Nanobody substitutions against a PIN domain protein

The starting design is a nanobody that rests all three CDR loops on a PIN domain-containing protein from Chloroflexota. Structures and outcomes here are model predictions, so experiments might show different binding effects.

Target sequence: MNDRPPIFVDTGPWIGLMDPRDQWRNDAEREMATLNQQGRILVTTNWVLAEAYTGLVDRISRAAIARLRAMVYESSLIKVVRIDEFIEIAAWRKFLRYDDKDVSMTDCTSFAVMEQFGLNMAFTFDEHFRQVGFLALPQIDQE

Starting nanobody: DVQLVESGGGLVQPGGSLRLSCAASESIVSTYAMAWYRQGPGEQRELVAVILINGNTRYADSVKGRFTISRDNAKNMVYLLMSNLRPEDTAVYYCNREFWGPWGQGTQVTVSS

A model of the two together, with the target as the first chain:
Amino acid sequence: MNDRPPIFVDTGPWIGLMDPRDQWRNDAEREMATLNQQGRILVTTNWVLAEAYTGLVDRISRAAIARLRAMVYESSLIKVVRIDEFIEIAAWRKFLRYDDKDVSMTDCTSFAVMEQFGLNMAFTFDEHFRQVGFLALPQIDQE
Amino acid sequence: DVQLVESGGGLVQPGGSLRLSCAASESIVSTYAMAWYRQGPGEQRELVAVILINGNTRYADSVKGRFTISRDNAKNMVYLLMSNLRPEDTAVYYCNREFWGPWGQGTQVTVSS
């Protein structure tokens, strides 16, 4: 079951799953349900989660944000990579290199994690992941 | 299919040392973060050590300073050098790409006085 590649989860999907008014709500729910049904291992970072919590602060209650955190850290299928100094330095170099793109520093830490851990697929609504060479879910032309 | 075969386990006295080996498919050791996990009796499997593609390493707090993960890309091997072993290190040890399953048979390490 878990012989399939892990999936990196970006900020947008976390926000979409928690905010009923988010433009990506339905897409986020549908894709997460598919990934859960497949038993996929999901990987995210403490920086992505911090970005999601911050983005949700004016959209949902602090109690609901706490429930997101609990769900993530209590799941045996969701793994949280802590951004250490080495990943941060690698991400900073990417941030400076992508000066022609509107790429956040958090995205650059995600790219560095994906590169250094050998992950090639992300659950994201951010086109920057495809632009830098990763595969993205939901797939655009799968059906 | 990727195959990973763990070896090198055995019975060792507290304070002793042991080196575990993991033989992997030709290209996998340099292409993914590689990890050692362990599972003690009645316990959940836990991450012990990881070596990233760029060679950086991370360790569980319980083994920092005592265990060293390394690899040999040319031989497609990953190693875990365990020093100053304690009874609580007793477990089946597994090697895999980090965040991947399924798991193989593992190799048993028993630390007993």

Numbering is sequential along each chain, not an antibody scheme. CDR1 lies against target F117 and G118, and CDR2 runs from F117 and Q116 to F86, D84 and R82. CDR3 covers the target's N-terminal loop and a hydrophobic patch beside it. Each design is made from, and compared with, the best so far, called the reference. All substitutions are in the binder.

1. Problem: G101 in CDR3 grazes target N2 and D3. What does G101N do?

Solution: Predicted affinity increases, and this design becomes the reference. N101 only brushes target D3 and I41, so contacts explain little; replacing glycine may steady the loop.

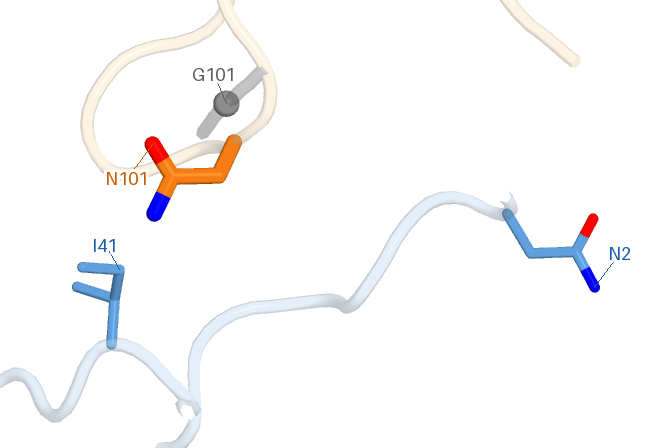
G101N near target N2 and I41, with the old side chain gray, the new one orange and target residues blue. Dashes in these pictures mark polar contacts in a single prediction; a bond that most other predictions lack is treated as absent in the text.

2. Problem: W100 in CDR3 packs against target D3, P5 and P6. How does W100V fare?

Solution: Predicted affinity is lower. Valine just skims target N2 and R4, probably because it is too small to cover the prolines as a flat ring does.

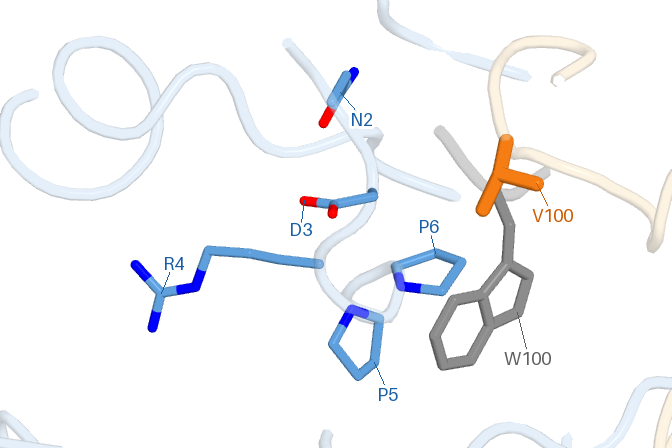
W100V beside target N2 through P6.

3. Problem: A33 in CDR1 rests on target F117, and their backbones share a hydrogen bond. What follows from A33M?

Solution: The substitution is computed to be highly unfavorable, and the binder has no reliable placement. Methionine may be too long for a spot where the backbones approach so closely.

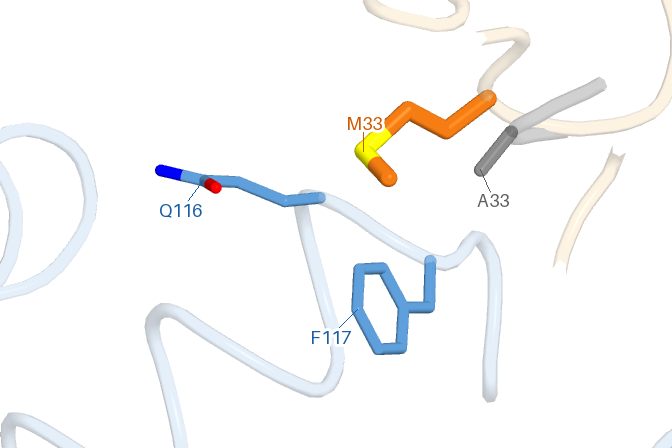
A33M near target Q116 and F117.

4. Problem: I53 in CDR2 contacts target Q116, including a backbone hydrogen bond, while F99 in CDR3 nestles among target P6, V43, K79, V81 and F117. What about I53T/F99L?

Solution: Predicted affinity decreases sharply, and the binding mode becomes uncertain. Both substitutions remove hydrophobic surface, but their effects cannot be separated.

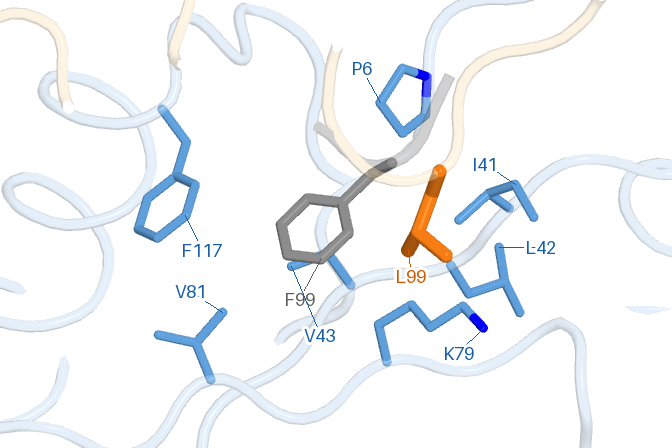
F99L overlaid on the reference pose, near target P6, V43, K79, V81 and F117.

5. Problem: T31 in CDR1 lightly touches target G118. What is the effect of T31I?

Solution: This design is inferior by the score and lacks a dependable pose. So faint an original contact does not explain the loss.

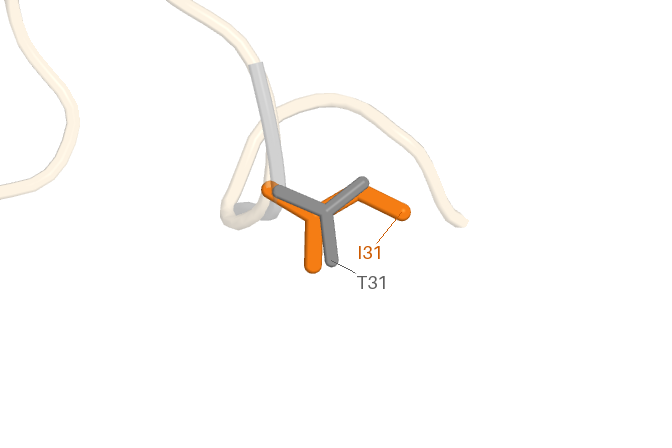
T31I, with no target residue close enough to draw.

6. Problem: W100 lies along target D3, P5 and P6. How does W100I compare?

Solution: Predicted affinity is much lower, with no clear docking position. As with valine, a branched aliphatic side chain seems a poor replacement for the ring.

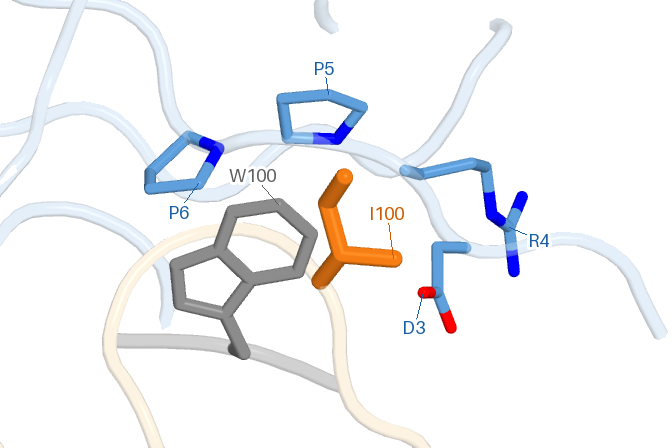
W100I overlaid on the reference pose, beside target D3 through P6.

7. Problem: Y32 in CDR1 leans on target G118, and N101 brushes target D3 and I41. What does Y32L/N101Q do?

Solution: The pair is computed to be strongly unfavorable, leaving the complex poorly defined. Leucine removes a ring and glutamine adds length; either or both could be responsible.

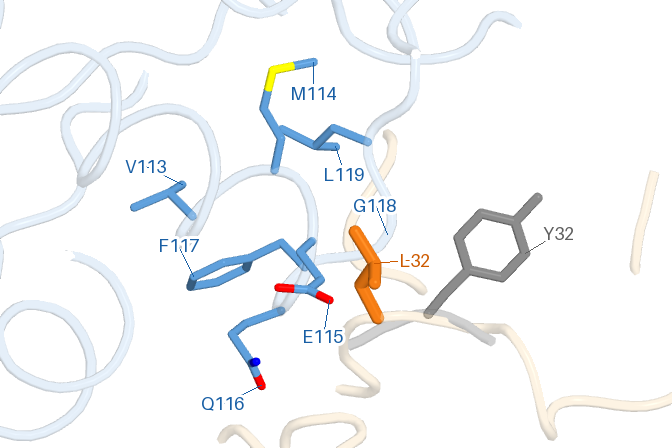
Y32L overlaid on the reference pose, beside target V113 through L119.

8. Problem: R58 in CDR2 forms a salt bridge with target D84 and a hydrogen bond to the target R82 backbone. E98 in CDR3 contacts target F117. What comes of R58F/E98W?

Solution: Predicted affinity decreases greatly, and no trustworthy pose emerges. Phenylalanine can make neither of arginine's polar bonds, and tryptophan may crowd F117, though neither is tested alone.

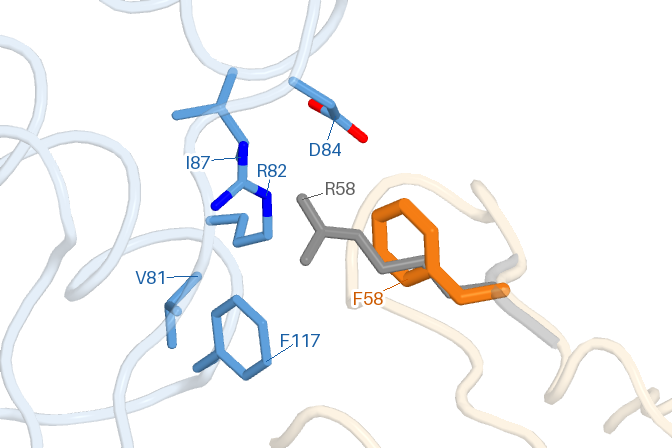
R58F overlaid on the reference pose, near target R82 and D84.

9. Problem: N56 in CDR2 grazes target F86, and W100 covers target D3, P5 and P6. How does N56R/W100Y fare?

Solution: Predicted affinity is about the same, so the reference stays. Y100 keeps tryptophan's contacts, and R56 packs against F86 and forms a salt bridge with target D84. Binder N54 loses its hydrogen bond to target Q116, which may offset that gain.

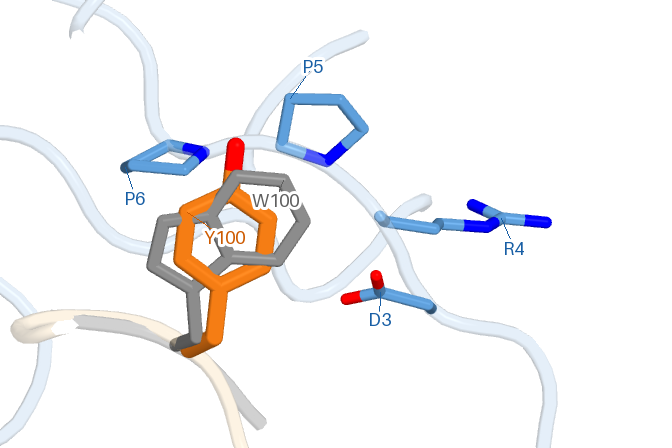
W100Y beside target D3 through P6.

10. Problem: N101 sits at the edge of target D3 and I41. What happens with N101F?

Solution: The design is far inferior by the score, and its placement is unresolved. A bulky ring may not fit where glycine and asparagine do.

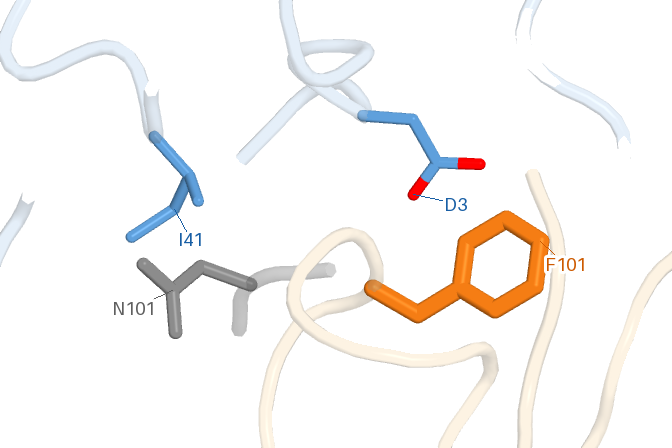
N101F overlaid on the reference pose, near target D3 and I41.

11. Problem: In the reference, R97 in CDR3 forms a salt bridge with target D3. What does R97K do?

Solution: Predicted affinity is far lower, and the model cannot seat the binder with confidence. Lysine keeps the charge, so arginine's reach or its broad, hydrogen-bonding tip probably matters.

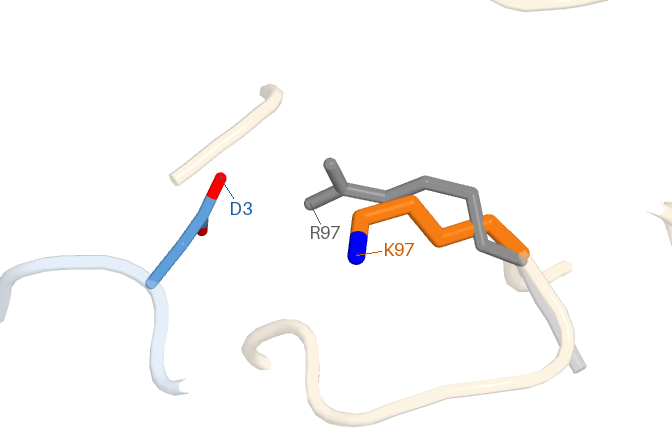
R97K overlaid on the reference pose, near target D3.

12. Problem: L52 in CDR2 packs against target F117. How does L52E compare?

Solution: It is computed to be very unfavorable, with no settled binding mode. Burying a carboxylate against a phenyl ring likely costs hydration without supplying a polar partner.

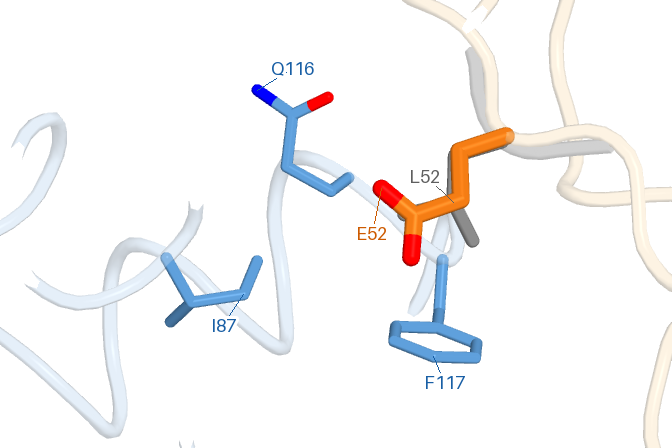
L52E overlaid on the reference pose, near target I87, Q116 and F117.

13. Problem: Y32 rests against target G118. What is the effect of Y32N?

Solution: Predicted affinity is higher, making this the new reference. N32 only grazes target F117, but binder L52 gains packing with target Q116, and W100 with target R4. Binder D1 also nears the like-charged target D3. The small polar residue may let the other loops settle closer.

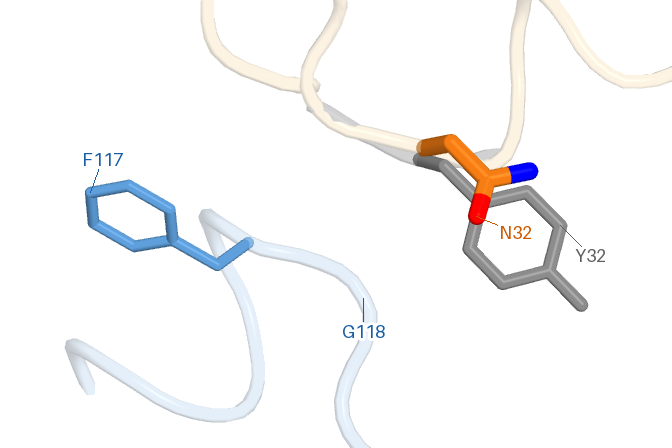
Y32N near target F117 and G118.

14. Problem: R97 now makes only light contact with target D3. What follows from R97H?

Solution: Predicted affinity decreases steeply, and the pose is in doubt. That light contact hardly explains it; together with the lysine result, it suggests arginine may also support CDR3's shape.

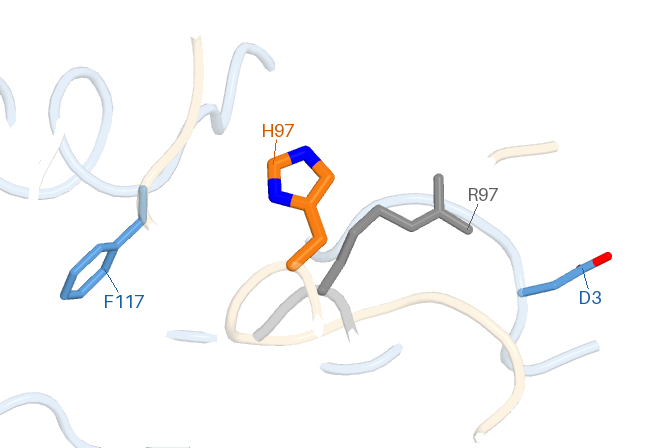
R97H near target D3 and F117.

15. Problem: N54 in CDR2 packs against and hydrogen-bonds to target Q116, while P102 at the end of CDR3 contacts target M1. How does N54V/P102N fare?

Solution: This design is superior by the score and becomes the reference. V54 packs against target F86 and Q116, with a backbone hydrogen bond to Q116. Binder N56 gains packing with F86, and N102 skims target D3. Better coverage of F86 is a plausible cause, but neither substitution is isolated.

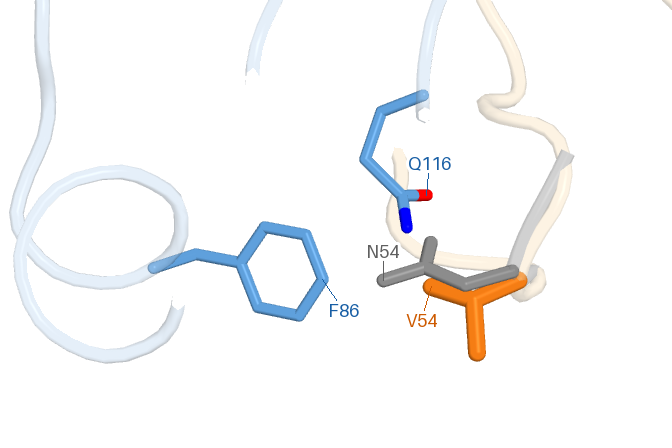
N54V near target F86 and Q116.

16. Problem: W100 now spans target D3, R4, P5 and P6. What does W100Y do alone?

Solution: Predicted affinity is essentially unchanged, and W100 is retained. Tyrosine touches the same residues, suggesting that either aromatic face suits this proline-rich stretch.

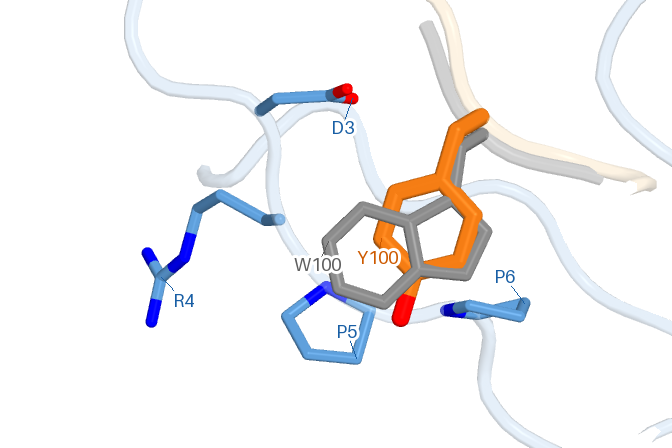
W100Y alongside target D3, R4, P5 and P6.

17. Problem: F99 sits among target P6, V43, K79, V81 and F117. What comes of F99N?

Solution: Predicted affinity is much lower, and no convincing complex results. A small amide probably leaves this largely nonpolar pocket underfilled.

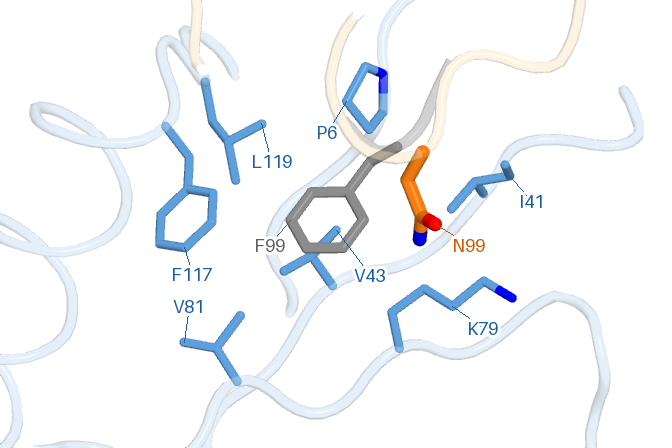
F99N overlaid on the reference pose, near target P6, V43, K79, V81 and F117.

18. Problem: N56 packs against target F86. How does N56F compare?

Solution: The designs are about level by the score, so N56 stays. F56 also contacts F86, and the ring apparently adds little here.

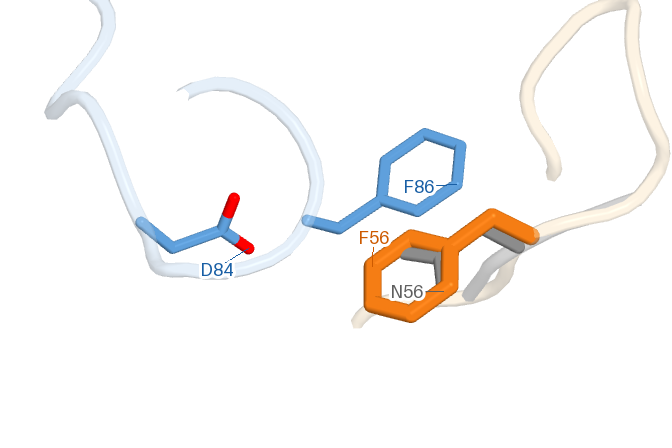
N56F near target D84 and F86.

The best design overall is design 15, carrying Y32N/N54V/G101N/P102N. Its predicted affinity is far higher than that of the start, and its interface is modelled with confidence.

Final nanobody: DVQLVESGGGLVQPGGSLRLSCAASESIVSTNAMAWYRQGPGEQRELVAVILIVGNTRYADSVKGRFTISRDNAKNMVYLLMSNLRPEDTAVYYCNREFWNNWGQGTQVTVSS

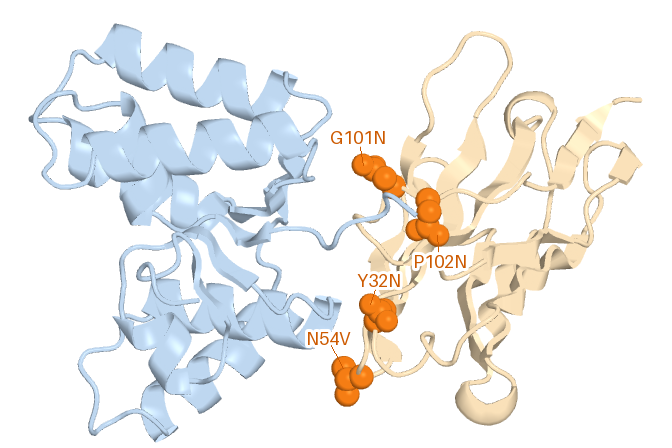
The final complex, with the target pale blue, the binder pale orange and side chains that differ from the start as orange spheres.

The predictions favor a binder built around target F117, with small A33 against it, nonpolar L52 beside it and aromatic F99 in the adjoining pocket. Binder A33 and I53 make backbone hydrogen bonds to target F117 and Q116. Target D3 through P6 is best met by an aromatic ring at binder position 100, either tryptophan or tyrosine. Target D3 pairs with binder R97, for which neither lysine nor histidine stands in, and target D84 pairs with R58, although the evidence there comes from a double substitution.

At the edges, the predictions favor asparagine at binder positions 32 and 101, and V54 together with N102, while position 56 is tolerant. They argue against bulk at binder positions 33 and 101, isoleucine at 31, negative charge at 52, a small polar residue at 99 and branched aliphatic side chains at 100.